Side-chain substitutions in a minibinder against a Desulfovibrio anti-sigma factor antagonist

The binder covers a mostly helical face of the anti-sigma factor antagonist from Desulfovibrio. Leucine, valine, isoleucine and phenylalanine side chains form a nonpolar patch there, bordered by an aspartate and serines on one side and by a lysine and other polar residues on another. All structures and effects on binding described here come from computation and may be mistaken.

Target sequence, possibly one domain of the protein: MGTLTITRQATALIVQLYGELTLQTAPDFRKDIESAVNDNQTEYLVLDLSKVSFIDSSGIGMLVALKTQMTNRSISVFLLNPSEQARTTLQLVQLTSFFHILTGEDAMLTILPE

Starting design, a three-helix minibinder of 75 residues: GPYDEAYRQWEERGLAAAFERLLPLQKEFREVALEIEAEGDPNDPELFDRLYSVTGKLDKLKREIAAEQAAAAAQ

Predicted complex (target, then binder):
């Protein structure tokens, strides 16, 4: 079962996902993320994938759907620190450039205002 | 092409034939995702049904390949 930790820095909503992102877990993740976005003033949604142990193609499909939903609300989506498995899966389906991916400890500085 | 690096990674593991089985579905997944992005409608049920149909087929085929590899290794 997937678990979220949600924090906010200015207009960036930072959501850390834990566990697996698959067809079976994606609906709960999406519902919780949408709820958090609706409860806050958000310009940037940062999905921290560093603790996601496994993602399959259906999990990536959820990220496509979520990104489209957020773009329609003028919310920019970033994927932060995807694991090697997640990056390989994105490359395999050639959707790496579809997402805005940030890596490294300084990654958040490119998003956050002073 | 754009799948060349992924192909090489799979080929190094002896999985080139498996990659070739996945490739048509991978291409369709990318095409549907790009079409969703271009349309910009998060509620288009036909596009999202197609998206999840192709991802389901990909995940199923990946599981079948993994089972084949495990069976081969056990012999």
């Amino acid at each position: 079962m997937g678990t979220l930790t949600i924090t906010r820095q200015a207009t960036a909503l930072i959501v850390q996902l834990y566990g697996e992102l698959t067809l079976q877990t994606a609906p709960d993740f999406r519902k919780d993320i949408e709820s958090a976005v609706n409860d806050n003033q958000t310009e940037y949604l940062v999905l921290d994938l560093s603790k996601v142990s496994f993602i399959d193609s259906s999990g990536i499909g959820m990220l496509v759907a979520l990104k489209t939903q957020m773009t329609n609300r003028s919310i920019s989506v970033f994927l932060l620190n995807p694991s090697e498995q997640a990056r390989t899966t994105l490359q395999l389906v050639q959707l790496t450039s579809f997402f805005h991916i940030l890596t490294g400890e300084d990654a958040m500085l490119t998003i956050l205002p002073e | 092409g754009p799948y060349d690096e992924a192909y090489r990674q799979w080929e190094e593991r002896g999985l080139a034939a498996a990659f070739e089985r996945l490739l048509p579905l991978q291409k369709e997944f990318r095409e549907v995702a790009l079409e969703i992005e271009a349309e910009g409608d998060p509620n288009d049920p036909e596009l999202f049904d197609r998206l999840y149909s192709v991802t389901g087929k990909l995940d199923k085929l990946k599981r079948e390949i993994a089972a084949e590899q495990a069976a081969a290794a056990a012999q």

Substitutions are always in the binder. Each candidate is made from the running best, initially the starting design, and compared with it.

The first candidate carries G56L in helix 3, where the glycine only grazes target S58. It ranks far worse, and the model cannot place it reliably on the target. Contacts offer little explanation, although a leucine may need more room than this position has.

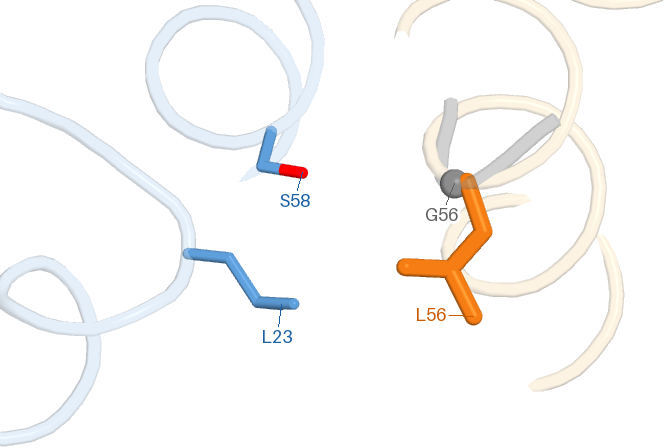
G56L near target L23 and S58, with the old side chain in gray, the new one in orange and target residues in blue. Dashes in these pictures mark polar contacts in a single prediction; the text follows the consensus of the predictions, so the two can differ.

L51K replaces a helix 3 leucine that lies against target G61. Computed binding goes down sharply, with no dependable binding arrangement. A glycine leaves a flat spot on a helix that a nonpolar side chain can cover, and lysine probably brings a charge there that finds no partner.

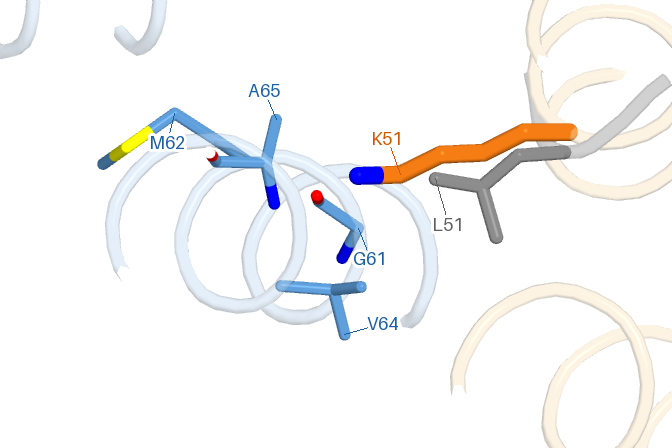
L51K laid onto the earlier design's pose, with target G61, M62, V64 and A65.

D59G removes a helix 3 aspartate that sits close to the like charge of target D56 and hydrogen bonds to the backbone of target S57 and S58 and to the S58 side chain. The change is computed to be highly unfavorable, and the binder's position becomes uncertain. Exposed backbone NH groups at the start of a helix suit a carboxylate, and losing such a fit would plausibly outweigh any relief from repulsion.

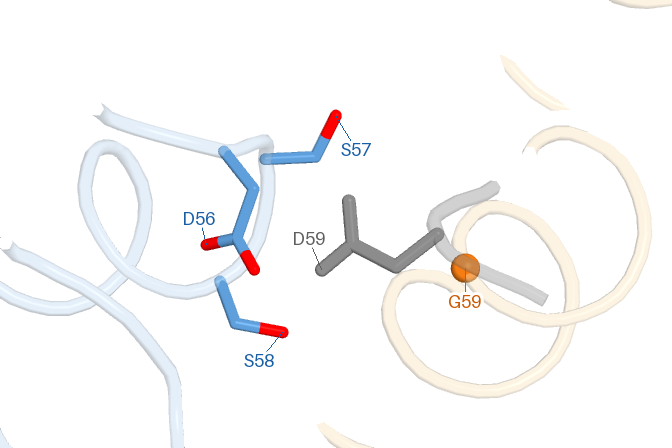
D59G laid onto the earlier design's pose, with target D56, S57 and S58.

The next candidate combines Y3F in helix 1 with Q26L in helix 2. The tyrosine rests on target Q94 and the glutamine on target L92. This candidate ranks better and becomes the running best. F3 stays against Q94, while L26 reaches both L92 and V93 of the target. Each substitution removes a polar group near the nonpolar patch, which likely eases burial, but their contributions cannot be separated.

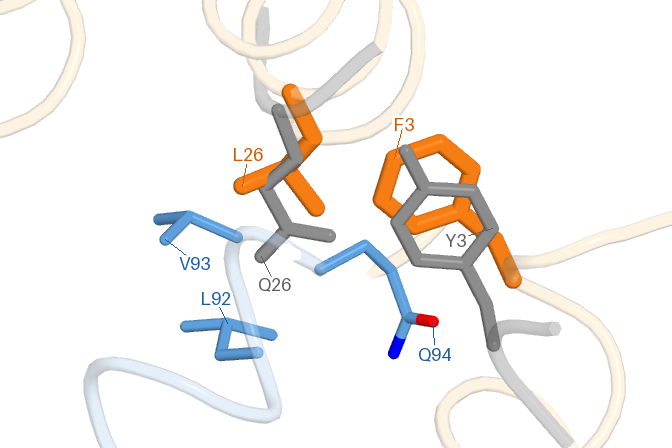
Y3F and Q26L with target L92, V93 and Q94.

P2H and I36D come together. P2, in the opening loop, touches target Q94 and hydrogen bonds to it through the backbone, while I36 in helix 2 covers target V64 and T68. The modelled interaction gets much weaker, and no trustworthy complex emerges. An aspartate against valine is a likely cost, though the histidine may share the blame.

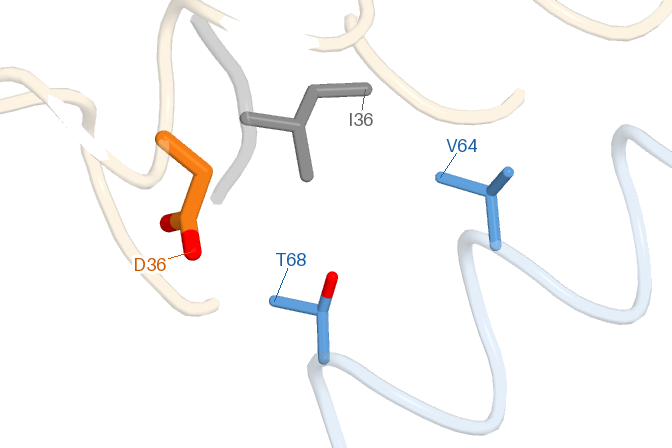
I36D laid onto the earlier design's pose, with target V64 and T68.

D59R reverses the charge of the aspartate that lies beside target D56 and hydrogen bonds to target S57 and S58. It ranks far worse, leaving the placement unresolved. Arginine could in principle pair with D56, but it is long and cannot accept hydrogen bonds as a carboxylate does. Local geometry seems to matter more here than opposite charge.

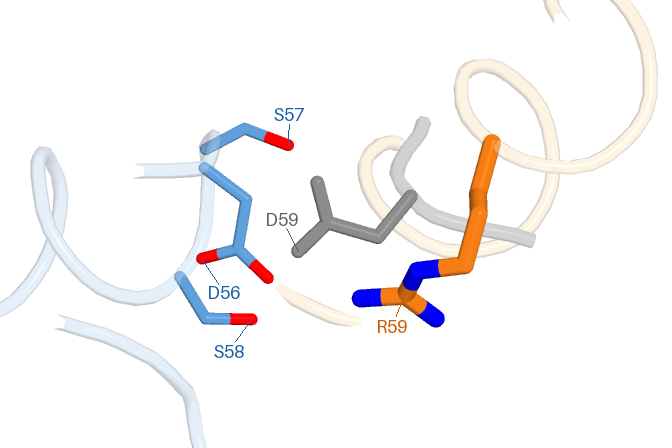
D59R with target D56, S57 and S58.

E37G is paired with D41N. E37 in helix 2 forms a salt bridge with target K67 and leans on target F98, whereas D41 in the following loop just brushes target T68. Computed binding drops steeply, and the model settles on no convincing arrangement. Glycine gives up the salt bridge and tends to loosen a helix, making it the likelier cause, but neither substitution is tested alone.

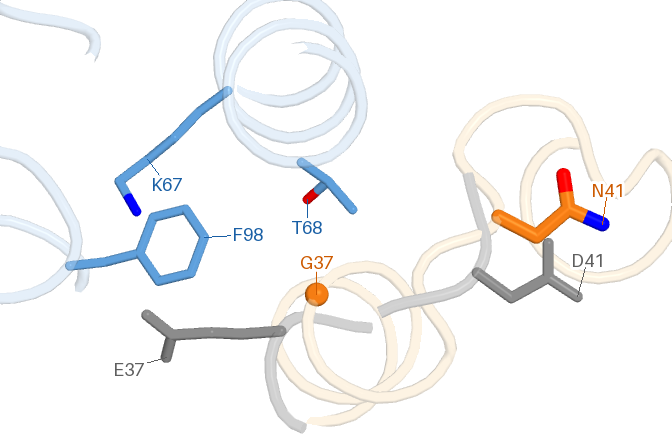
E37G and D41N with target K67, T68 and F98.

D59Q puts a longer, neutral amide in place of the aspartate that engages target D56, S57 and S58. The result is computed to be strongly unfavorable. Q59 hydrogen bonds to D56 but loses the bonds to the serines. Elsewhere, binder L34 meets target F98 and binder N43 bonds to target R30, while binder L26, F29 and P42 lose contact with target V93, G61 and N72, respectively. Together with the glycine and arginine results, this suggests that the site needs a short carboxylate.

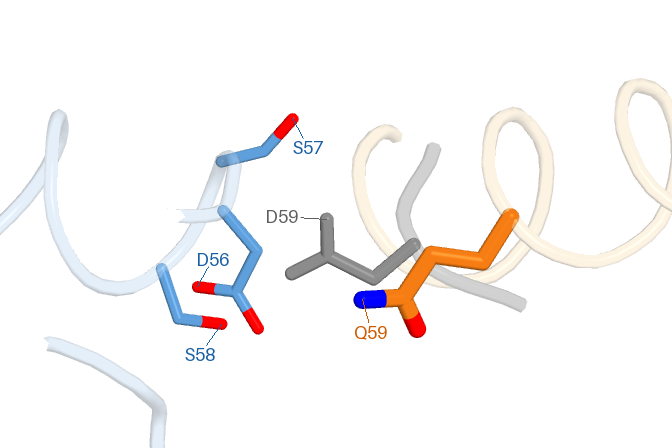
D59Q with target D56, S57 and S58.

Another candidate joins A6T in helix 1 with T55A in helix 3. A6 has no persistent target contact in the running best, while T55 lies against target S57 and S58 and hydrogen bonds to S58. The modelled interaction gets stronger, and both substitutions are carried forward. T6 hydrogen bonds to target Q94, and A55 still touches both serines, without the hydrogen bond. Binder Y52 gains a bond to the backbone of target M62, while binder F29 leaves target G61. The new polar contacts or a closer approach of helix 3 could account for the gain.

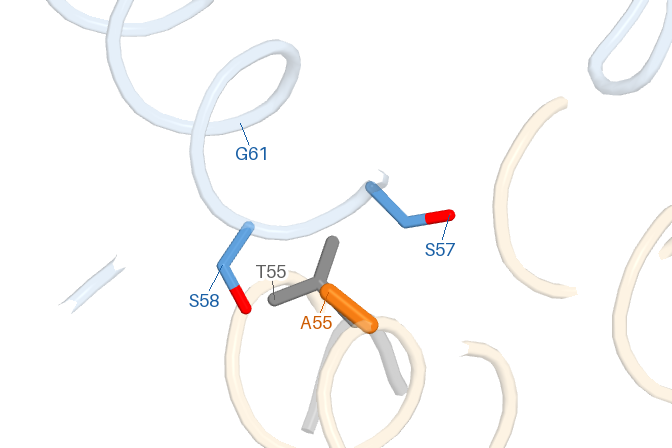
T55A with target S57, S58 and G61.

R30L and P42N replace a helix 2 arginine that touches target Q94 and bonds to its backbone, and a loop proline that rests on target T68, Q69 and N72. The ranking is essentially unchanged, so the running best stays. L30 lies against target Q94 and L95, while N42 makes no lasting contact. Binder F3, I36 and Y52 also lose their links to target V93, V64 and M62, respectively. The leucine's packing may offset these losses, or they may matter little.

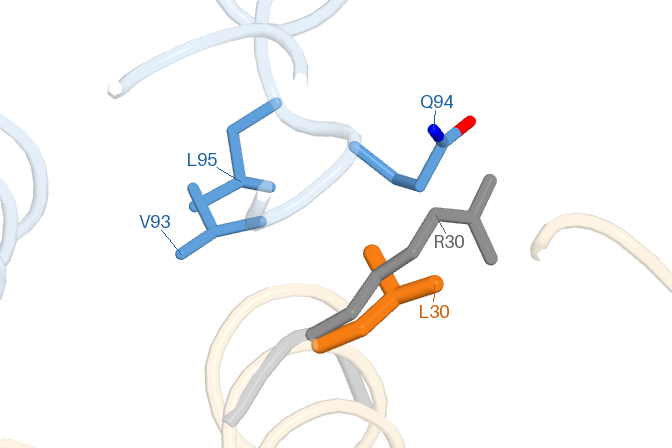
R30L with target V93, Q94 and L95.

A33K lengthens a helix 2 alanine that faces target V64 and L95. Computed binding goes down by a large margin. K33 keeps only L95, binder F3 and F29 lose target V93 and I60, and binder R30 loses its bond to the target Q94 backbone. New contacts of binder F48 with target V64 and binder K62 with target L92 evidently do not compensate. A long, charged side chain probably disturbs the seating of helix 2.

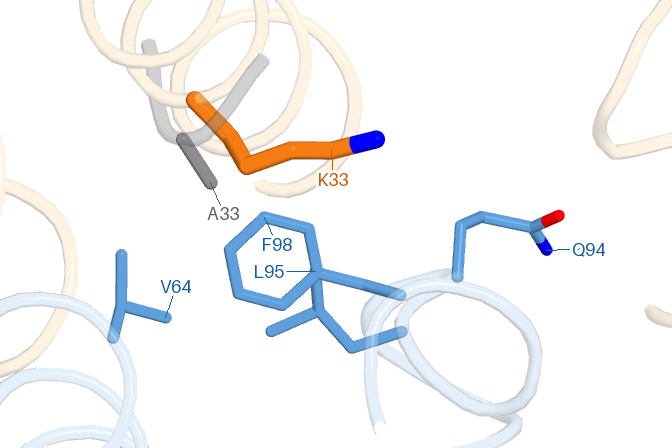
A33K with target V64, Q94, L95 and F98.

A33R puts arginine in place of the same alanine against target V64 and L95. It ranks far worse. R33 touches both residues and target F98 as well, yet binder F3, F29 and R30 suffer the same losses as with lysine. Extra contact at one position appears to come at the neighbors' expense, although bulk and charge cannot be told apart as causes.

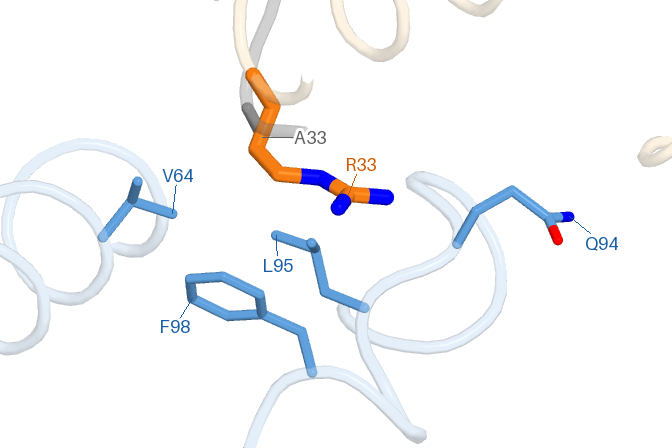
A33R with target V64, Q94, L95 and F98.

L51F and A55V enlarge two helix 3 residues, the leucine over target G61 and V64 and the alanine against target S57 and S58. The pair is computed to be very unfavorable, and the binder has no well-defined position. Crowding is plausible. The earlier threonine at 55 is about the size of valine, which points toward the phenylalanine, though valine also lacks threonine's hydroxyl.

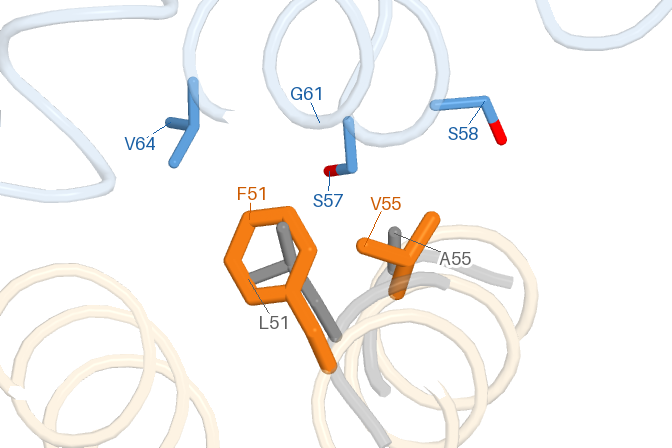
L51F and A55V with target S57, S58, G61 and V64.

W10Y and F29L shrink two aromatic residues. W10 in helix 1 covers target L92, and F29 in helix 2 spans target I60, V93 and L95. The modelled interaction gets weaker. Y10 retains L92, but L29 reaches only V93, and binder I36, P42 and Y52 lose their links to target V64, T68 and M62, respectively. Leucine may underfill the space that the ring occupies, though the tyrosine could also contribute.

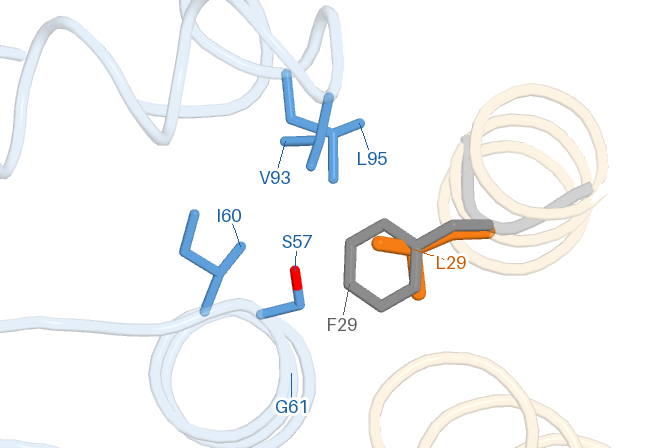
F29L with target S57, I60, G61, V93 and L95.

F29K and L34W both lie in helix 2, where F29 contacts target I60, V93 and L95, and L34 only skims target F98. This candidate ranks far worse and cannot be docked with any certainty. Lysine among nonpolar side chains is the apparent liability, but a bulky tryptophan may add to it.

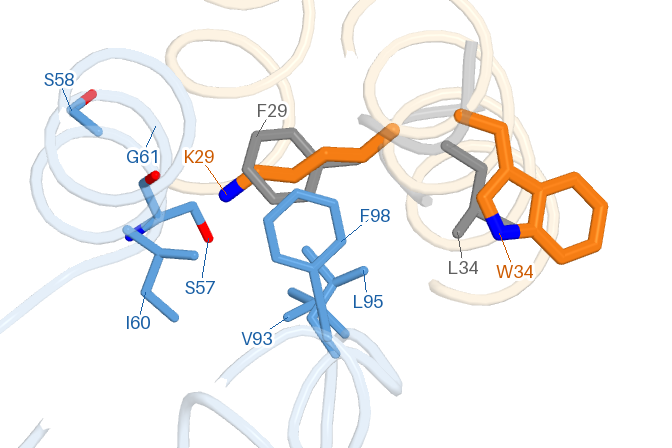
F29K and L34W laid onto the earlier design's pose, with target residues including I60, V93, L95 and F98.

W10Y returns, now with K62R in helix 3. The tryptophan rests on target L92, and the lysine hydrogen bonds to target S57. Computed binding stays about level, and neither substitution is kept. Y10 still touches L92, and R62 trades the serine bond for contact with that same leucine. Unless the two effects cancel, tyrosine is tolerated, which suggests that F29L is the more costly half of the earlier pair.

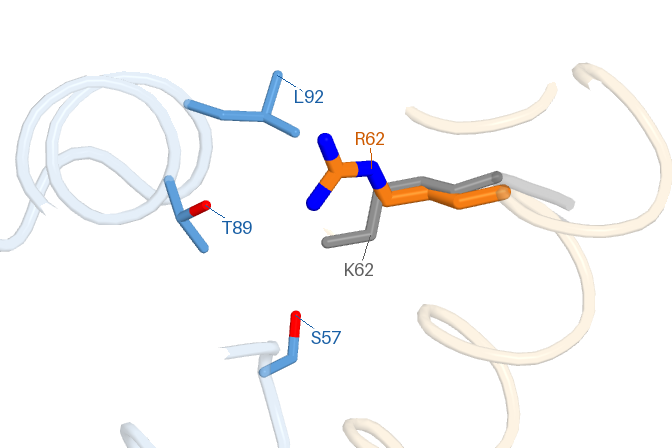
K62R with target S57, T89 and L92.

P45K replaces a helix 3 proline that has no regular contact with the target. The candidate ranks better and becomes the running best. K45 makes no regular contact either, and the backbone of binder G40 loses a hydrogen bond to target N72. The contacts do not explain the gain, which may reflect the binder's own conformation or surface charge.

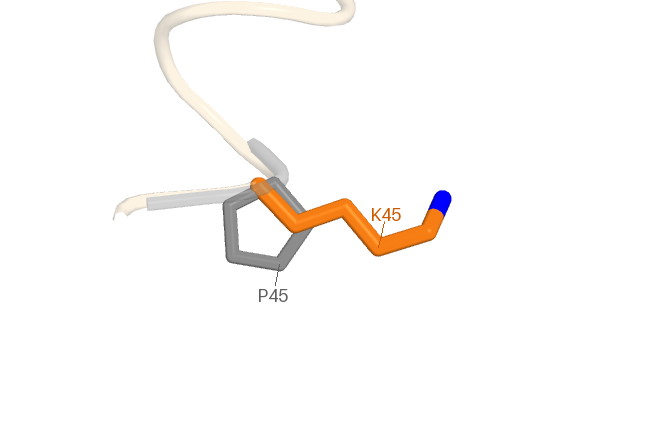
P45K, with no target residue close enough to be drawn.

R30A and P42D remove the arginine bonded to the backbone of target Q94 and the proline resting on target T68, Q69 and N72. Computed binding goes down. A30 makes only glancing contact with target V93, which binder F3 no longer touches. D42 keeps T68 and Q69 and hydrogen bonds to N72, as does the backbone of binder G40. Since the R30L and P42N pair is neutral, alanine may be too small at 30, or the charge at 42 may be costly.

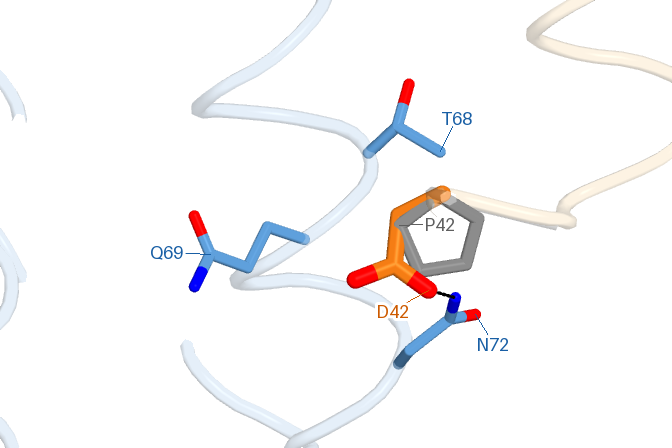
P42D with target T68, Q69 and N72.

The best design overall carries Y3F, A6T, Q26L, P45K and T55A. It ranks far better than the start, and its interface is predicted with confidence.

Final design: GPFDETYRQWEERGLAAAFERLLPLLKEFREVALEIEAEGDPNDKELFDRLYSVAGKLDKLKREIAAEQAAAAAQ

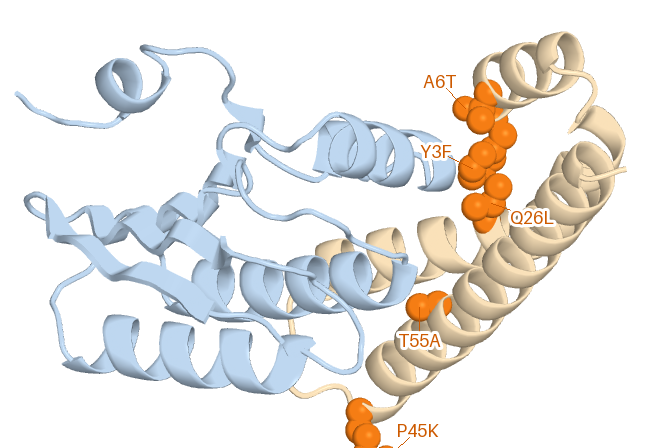
The final complex, with the target in pale blue, the binder in pale orange and side chains that differ from the start as orange spheres.

The predictions favor a binder that covers this target's nonpolar patch with closely fitted side chains. That means phenylalanine at binder position 29 against target I60, V93 and L95, a small residue at 33 beside target L95, leucine at 51 over target G61 and V64, and probably a nonpolar residue at 36 against target V64 and T68. Binder F3 with L26, and T6 with A55, are favored as pairs, and either tryptophan or tyrosine at 10 appears to suit target L92.

Among polar contacts, the clearest predicted preference is for aspartate at binder position 59, bonded to target S57 and S58 despite the nearby target D56. The salt bridge from binder E37 to target K67 also appears worth keeping. Binder positions 30, 42 and 62 tolerate some changes, and lysine is preferred to proline at 45, away from the target. The predictions disfavor charges on the nonpolar patch, long basic side chains at 33, leucine at 56, and enlarging 51 and 55 together.